# A minibinder on a DUF1828 domain-containing protein

The binder covers a largely hydrophobic surface on a DUF1828 domain-containing protein from unclassified Roseateles. Target helices supply aromatic and aliphatic side chains, neighbouring strands and loops extend the patch, and charged residues lie around its rim. The binder has 64 residues in three helices, with the third making most of the contacts.

Target sequence: MEPGDFEQQLFAMFYREVNVVERRGQFAVSLPFEGRDGDCPVIHVARENEGWRLSDSANTLMRLSYENDLTELLSGSCGEHFQRVLRECGVSDHDGELVVAVGVNDLVRGLFRLGRCICRLEDLGLRSRGRDFALSSTPSA

Starting binder sequence: MSEEEIKERVQSTVDRFINGEISEDEFERELEEVANEASPEQDTPVLAIIASGLFVYYRYIRRQ

The two are predicted to dock like this:
Amino acid sequence: MEPGDFEQQLFAMFYREVNVVERRGQFAVSLPFEGRDGDCPVIHVARENEGWRLSDSANTLMRLSYENDLTELLSGSCGEHFQRVLRECGVSDHDGELVVAVGVNDLVRGLFRLGRCICRLEDLGLRSRGRDFALSSTPSA
Amino acid sequence: MSEEEIKERVQSTVDRFINGEISEDEFERELEEVANEASPEQDTPVLAIIASGLFVYYRYIRRQ
Repeated sequence: MEPGDFEQQLFAMFYREVNVVERRGQFAVSLPFEGRDGDCPVIHVARENEGWRLSDSANTLMRLSYENDLTELLSGSCGEHFQRVLRECGVSDHDGELVVAVGVNDLVRGLFRLGRCICRLEDLGLRSRGRDFALSSTPSA
Repeated sequence: MSEEEIKERVQSTVDRFINGEISEDEFERELEEVANEASPEQDTPVLAIIASGLFVYYRYIRRQ
């Protein structure tokens, strides 16, 4: 398979598998990644004031809790990595709800930040159970 | 801009990023430009297409 063919196949796959449901200006964007429980993660997108609010509706941490001990996952070096992922992606944790708020012309930035955060956190759960946590999450002081 | 045109622009941006022709910052800016040029009635197809491009990007990056 040619390298360019690989990217084209991935894009076509994700485009056909991404689902967007719109209700009164609010959107639910289903991501084409199957989680551990067989459900796809969802990003909720709403126009808010003169910008956009993007949220996972607290689904990411809830899904991780089904097959992980969140106390262990969110403590020690894993917990430091969790916090670093949030900071690097620019995502806020509102009592388990992962939120990004951006200006009207920054929709893609918001999607990028939240989607990247969800994917990195989902991978953190998978790697933890696979016993192959690839990143040292302990920062050098 | 038609849905097909949006899709073609996003596909091109993804291909150029993966081939090393544009930086991560330029990738985000190009996708943002596509989203901002779409009309409000295109929000649903724009979200689907942009999200698809972002997940190709995420899949590629995570393999590195």

Every structure and every effect on binding described here is computed by a structure prediction model, and none is measured. Each step applies one or more swaps to the reference, the best design up to that point. Swapped residues always belong to the binder.

## The aromatic patch and the strands

Threonine in place of Ser52, in helix 3, appears to improve predicted binding. The serine rests against target Phe11, Phe14 and Tyr15 and hydrogen-bonds to the Tyr15 backbone. Threonine keeps the packing without that bond, and binder Tyr57 gains a hydrogen bond to target Arg116. The added methyl group plausibly suits these aromatic surroundings. This design becomes the reference.

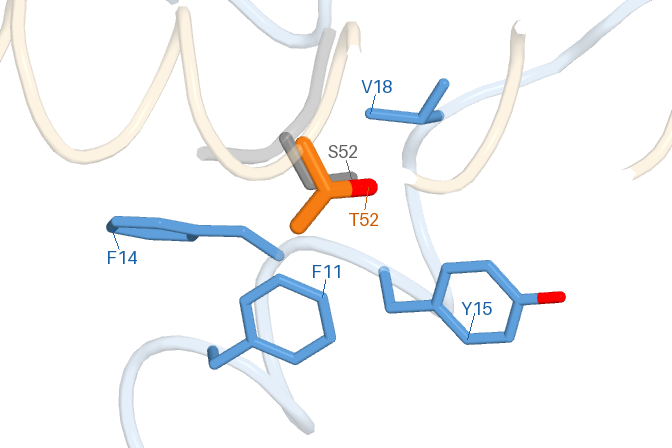
Threonine in place of Ser52 beside target Phe11, Phe14, Tyr15 and Val18, with the old side chain gray, the new one orange and target residues blue. The close-ups each come from a single predicted structure, whose polar contacts are dashed; only those that persist from model to model count as bonds in the text.

The next step combines tryptophan in place of Asp15, tyrosine in place of Thr44 and valine in place of Gln64: a large predicted regression. In the reference, Asp15 in helix 1 hydrogen-bonds to target Gln8, Thr44 in helix 3 touches target Val20, and Gln64 at the tail has no lasting contact. The model cannot place the variant reliably. Two bulky rings may crowd the interface, but no swap is tested alone, and all are dropped.

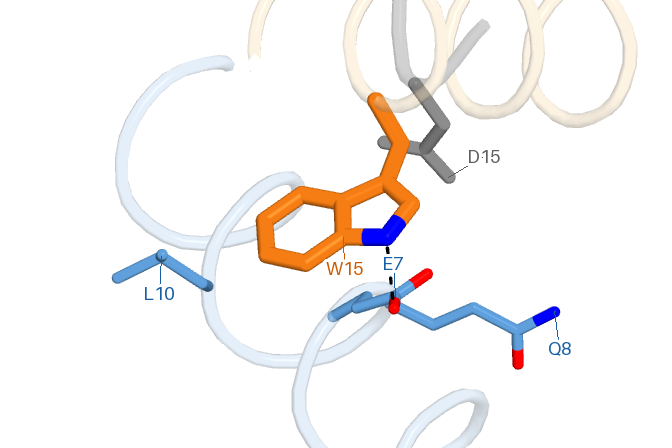
Tryptophan in place of Asp15, near target Glu7, Gln8 and Leu10.

Computationally, the binder with arginine in place of Leu47 binds far less favorably than the reference. This helix 3 leucine nestles among target Val20, Phe27, Val45 and Leu107, and with arginine no dependable complex emerges. A long, charged side chain is probably costly to bury in so hydrophobic a pocket. Leucine stays.

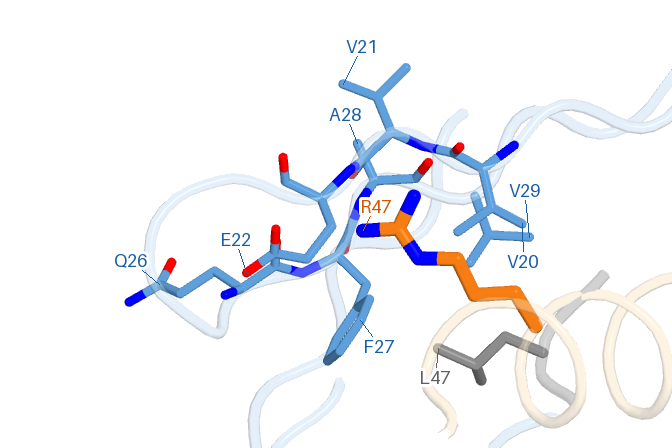
Arginine in place of Leu47, overlaid on the earlier design's pose, with target Val20, Glu22, Phe27 and Val29 among the residues drawn.

## Helix 2 and the target's Asn105–Arg109 segment

The variant with proline in place of Glu32 behaves in the model as a severely compromised binder. Glu32, in helix 2, lies against target Asn105, Asp106 and Val108 and hydrogen-bonds to the backbone of Leu107, Val108 and Arg109. Those residues begin a target helix, where exposed amide groups welcome a negative charge. Proline cannot cap them and may also distort helix 2. The variant has no trustworthy pose and is set aside.

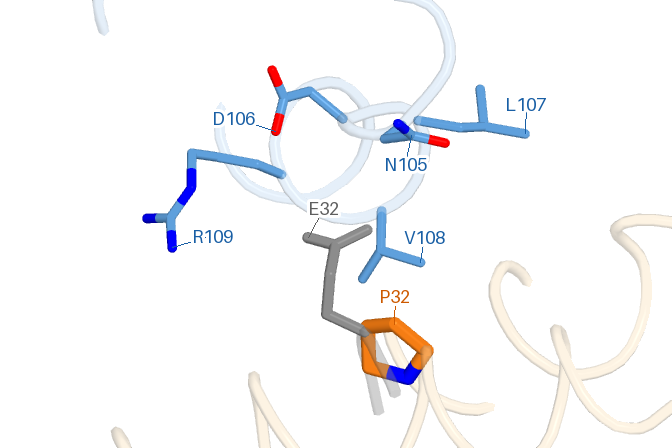
Proline in place of Glu32, facing target Asn105 through Arg109.

Per the model, glutamine in place of Glu32 probably lowers affinity. Glutamine has a similar shape and removes the like-charge pairing with target Asp106, yet here it loses the backbone hydrogen bonds and touches only target Val108. The carboxylate's fit to the helix end seems to outweigh any repulsion, so glutamate stays.

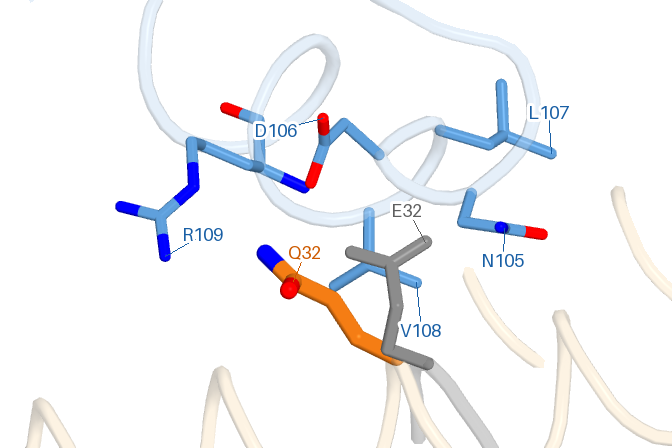
Glutamine in place of Glu32, beside target Asn105 through Arg109.

The variant with glutamine in place of Glu3, serine in place of Asn19 and valine in place of Glu28 shows sharply reduced predicted binding. The first two positions, in helix 1, only graze target Tyr15 and Glu7 respectively. Glu28 in helix 2 forms a salt bridge with target Arg109 and leans on Phe112. Losing it is a plausible cause, though the swaps come together and leave no reliable complex to inspect. None is kept.

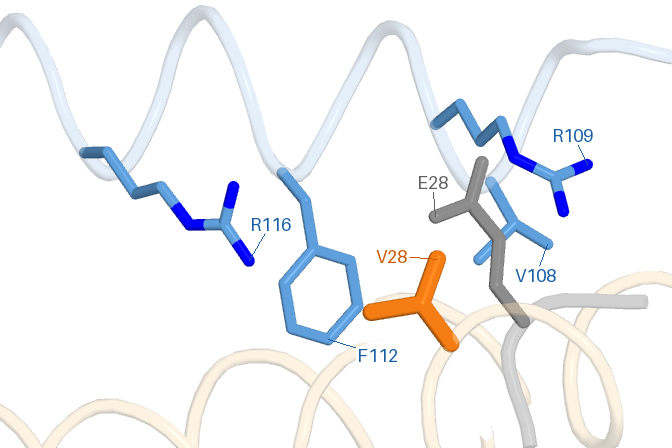
Valine in place of Glu28, near target Val108, Arg109, Phe112 and Arg116.

## Helix 3 and its neighbours

Lysine in place of Ala48 appears to strengthen predicted binding. The alanine, in helix 3, scarcely reaches target Tyr15, Val18 and Val20. Lysine lays its hydrocarbon stem against Tyr15 and Val20 and hydrogen-bonds to the backbone of Tyr15 and Val18, near the end of a target helix where free carbonyls suit a positive group. Binder Tyr58 also gains packing against target Arg116. The longer reach and donor tip likely account for the gain, and this design becomes the reference.

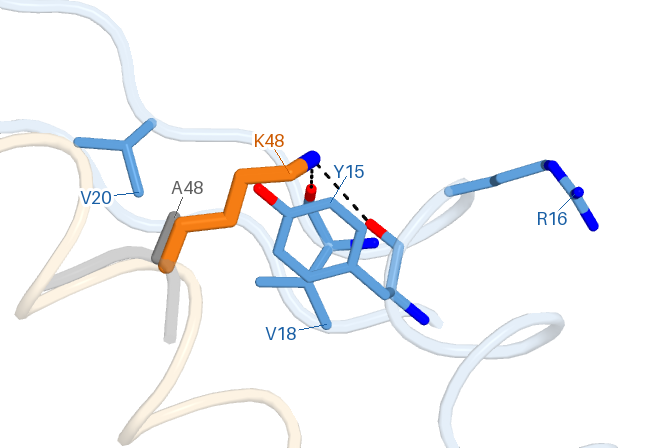
Lysine in place of Ala48, alongside target Tyr15, Arg16, Val18 and Val20.

Another step brings serine in place of Glu32, isoleucine in place of Thr44 and glutamate in place of Phe55: a predicted regression. Ser32 only brushes target Val108 and makes none of the capping bonds. Glu55 still meets target Phe14 and Pro32 but loses Phe33, and brings a charge into a nonpolar site. Ile44 adds contact with target Phe27, and binder Arg63 gains a salt bridge to target Glu34, while binder Lys48 slips off target Val20. The losses seem to outweigh the gains, and the reference stands.

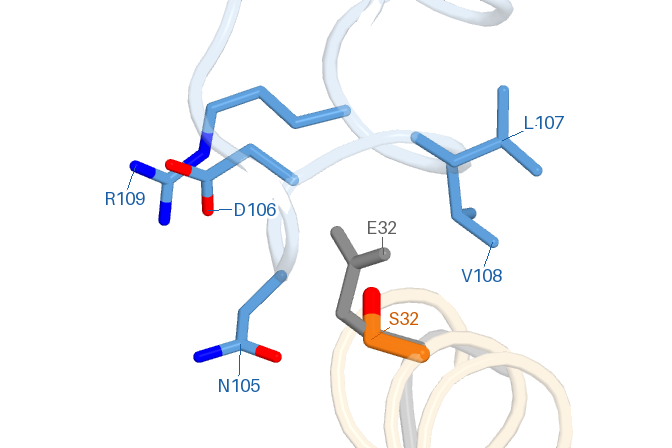
Serine in place of Glu32, opposite target Asn105 through Arg109.

Computationally, the binder carrying aspartate in place of Val14, tryptophan in place of Lys48 and histidine in place of Tyr57 compares very unfavorably with the reference. Asp14 gives up the valine's contact with target Phe11, and other helix 1 contacts, from binder Lys7, Val10 and Ile18, go too. Trp48 covers target Tyr15, Val18 and Val20 but lacks the lysine's backbone bonds. His57 keeps target Phe112 and adds Arg116. A loosened helix 1 and the missing bonds could both contribute. The swaps are discarded.

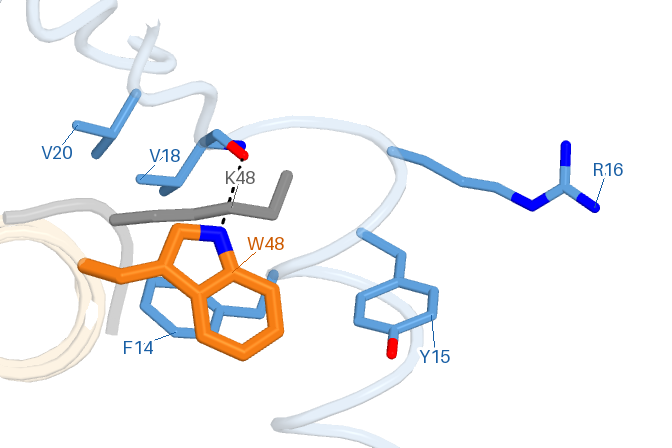
Tryptophan in place of Lys48, against target Phe14, Tyr15, Arg16, Val18 and Val20.

The variant with tyrosine in place of Phe55 behaves in the model as roughly equivalent to the reference. Both rings sit against target Phe14 and Pro32. Tyrosine trades contact with target Phe33 for Leu31 and adds a hydrogen bond to the Pro32 backbone. The site seems to accept a hydroxyl without rewarding it here, and the reference is unchanged.

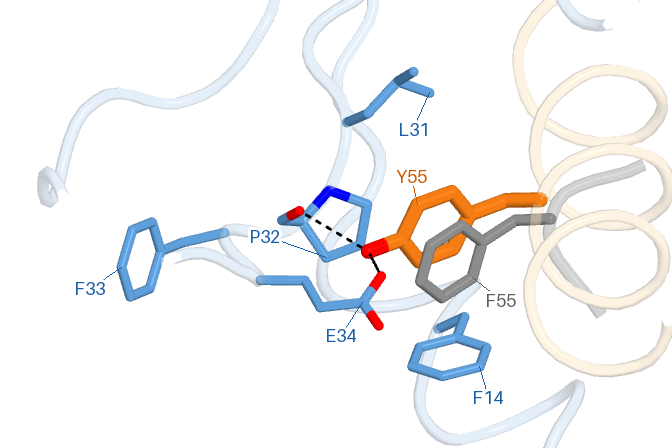
Tyrosine in place of Phe55, beside target Phe14 and Leu31 through Glu34.

Per the model, combining leucine in place of Thr44, serine in place of Thr52 and isoleucine in place of Val56 probably lowers affinity. Leu44 touches target Val20 as threonine does, and Ser52 keeps the same aromatic neighbours. Ile56 extends the valine's contact with target Phe14 to Leu10 and Phe11. These contacts do not explain the decline, although the return to serine undoes an earlier favorable swap. The combination is not kept.

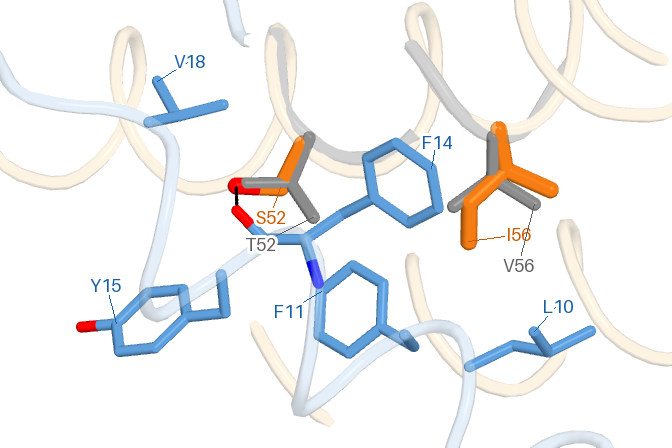
Serine in place of Thr52 and isoleucine in place of Val56, near target Leu10, Phe11, Phe14, Tyr15 and Val18.

The variant with proline in place of Thr44 shows greatly reduced predicted binding. Position 44 leaves target Val20 for Glu22 and Phe27. Binder Asp43 loses both its salt bridge to target Arg47 and its contact with target Phe27, while binder Leu47 exchanges target Val45 for Val29. Proline's rigid backbone may reseat the start of helix 3 against the strands. Threonine stays.

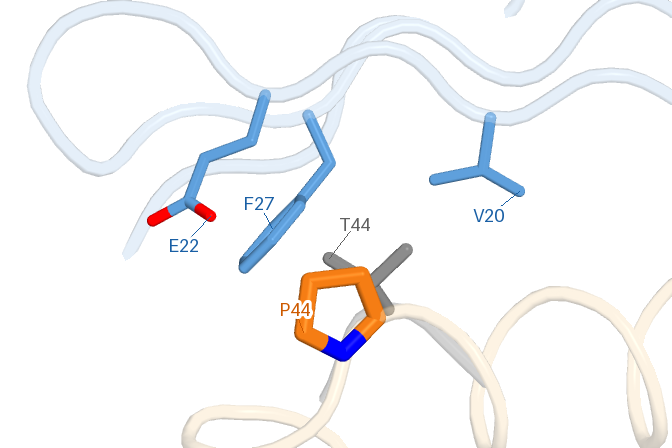
Proline in place of Thr44, near target Val20, Glu22 and Phe27.

## Across the helical face

Together, methionine in place of Glu28, isoleucine in place of Ala35 and leucine in place of Thr52 appear to impair predicted binding severely. In the reference, Glu28 rests on target Phe112, Ala35 in helix 2 just reaches target Leu107 and Val108, and Thr52 sits in the aromatic patch. The variant cannot be docked with confidence. Larger side chains at 35 and 52 may not fit, but their effects cannot be separated from the loss of glutamate. All are dropped.

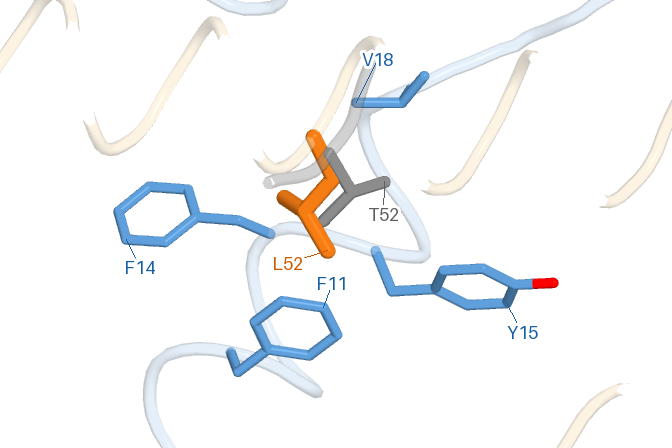
Leucine in place of Thr52, among target Phe11, Phe14, Tyr15 and Val18.

The next step takes tyrosine in place of Asp15, valine in place of Glu32 and valine in place of Lys48: a large predicted regression. Replacing Asp15 removes a like charge near target Glu7, but neither valine can make the side-chain hydrogen bonds that Glu32 and Lys48 form with the target backbone. Losing both anchors could explain why the model finds no convincing complex. The reference stands.

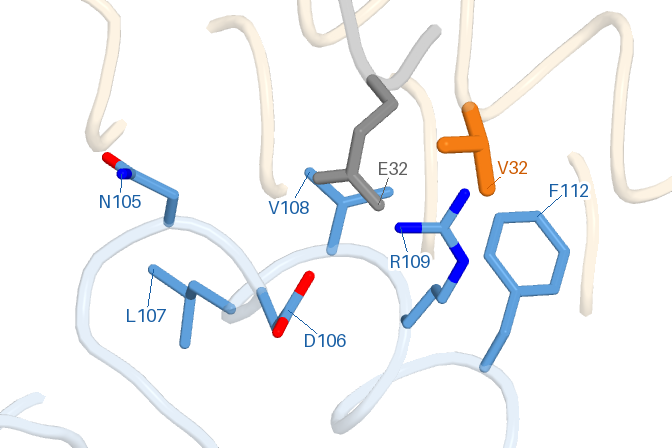
Valine in place of Glu32, with target Asn105 through Arg109 and Phe112.

Computationally, the binder with tyrosine in place of Phe55, isoleucine in place of Val56 and isoleucine in place of Tyr58 binds more favorably than the reference. Tyr55 keeps target Phe14, Pro32 and Phe33, adds Val18, and hydrogen-bonds to Glu17 and the Pro32 backbone. Ile56 reaches target Phe11 as well as Phe14. Ile58 gives up the tyrosine's bonds to the backbone of target Phe112 and Arg116, fitting against Phe33, Gly115 and Cys119 instead. Binder Glu28 gains a salt bridge to target Arg116.

Tyr55 alone makes little predicted difference, so the benefit probably involves the isoleucines or the way the three pack together. All are carried forward into a new reference.

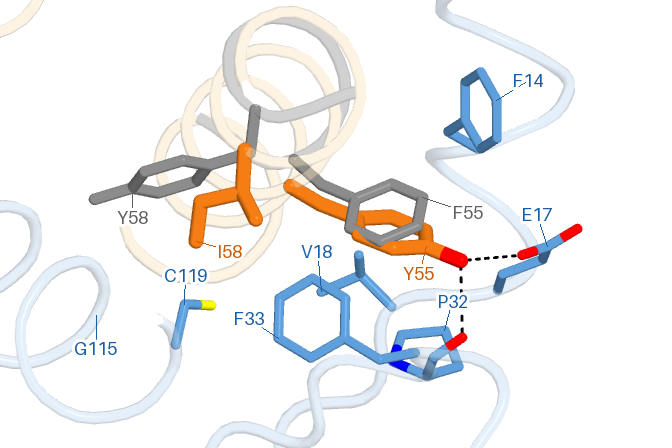
Tyrosine in place of Phe55 and isoleucine in place of Tyr58, with target Phe14, Glu17, Val18, Pro32, Phe33, Gly115 and Cys119.

The variant with aspartate in place of Arg29, glutamine in place of Glu32 and valine in place of Leu54 behaves in the model as a weaker binder. Asp29, in helix 2, forms a salt bridge to target Arg109 where arginine has no stable contact. Gln32 retains the backbone bonds this time, though without a charge to complement the helix end. The shorter Val54 still touches target Leu111 and Phe112. Elsewhere, binder Val14 loses target Phe11, and binder Asp43 loses target Phe27 and Arg47. The cause remains unresolved, and the swaps are not kept.

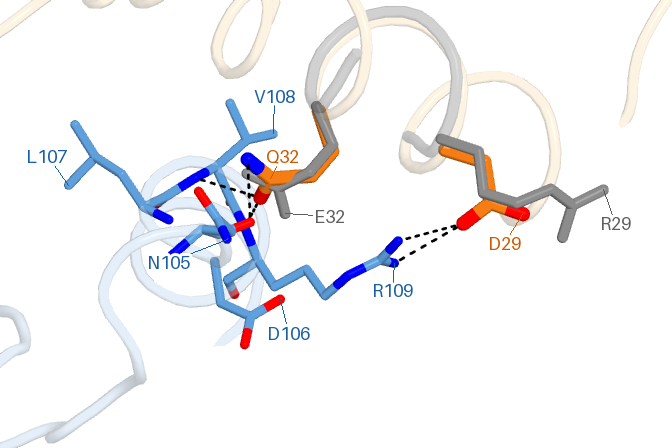
Glutamine in place of Glu32 and aspartate in place of Arg29, near target Asn105 through Arg109.

## The resulting interface

The best design overall carries Lys48, Thr52, Tyr55, Ile56 and Ile58. Its interface is modelled confidently, and its predicted binding is far better than that of the starting binder.

Final binder sequence: MSEEEIKERVQSTVDRFINGEISEDEFERELEEVANEASPEQDTPVLKIIATGLYIYIRYIRRQ

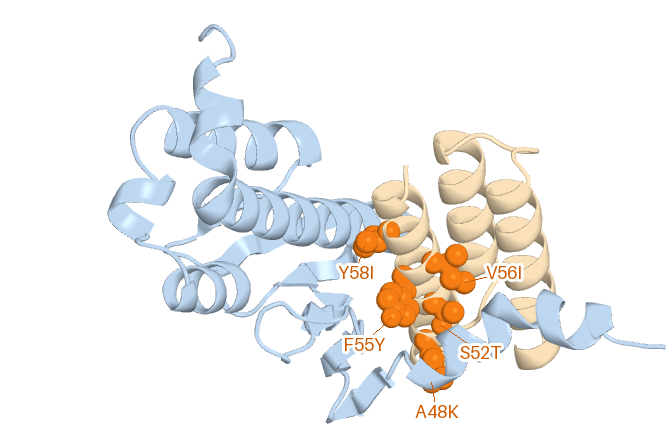
The whole final complex, with the target pale blue, the binder pale orange and side chains that differ from the start as orange spheres.

## What the target wants

The predictions favor a hydrophobic helix 3 with polar anchors around it. Binder position 47 suits leucine in the pocket by the strands, and 52 suits a compact threonine against target Phe11, Phe14 and Tyr15. Position 55 accepts phenylalanine or tyrosine, with support for Tyr55, Ile56 and Ile58 as a set. The clearest anchors are binder Glu32, facing the backbone of target Leu107 through Arg109, and binder Lys48, reaching that of target Tyr15 and Val18.

The predictions argue against arginine at binder position 47, proline at 32 or 44, and even the conservative glutamine at 32. With less certainty, since the evidence comes from combined swaps, they favor keeping binder Val14 against target Phe11 and binder Glu28 near the target's arginines, and avoiding a charge at 55 or extra bulk at 52.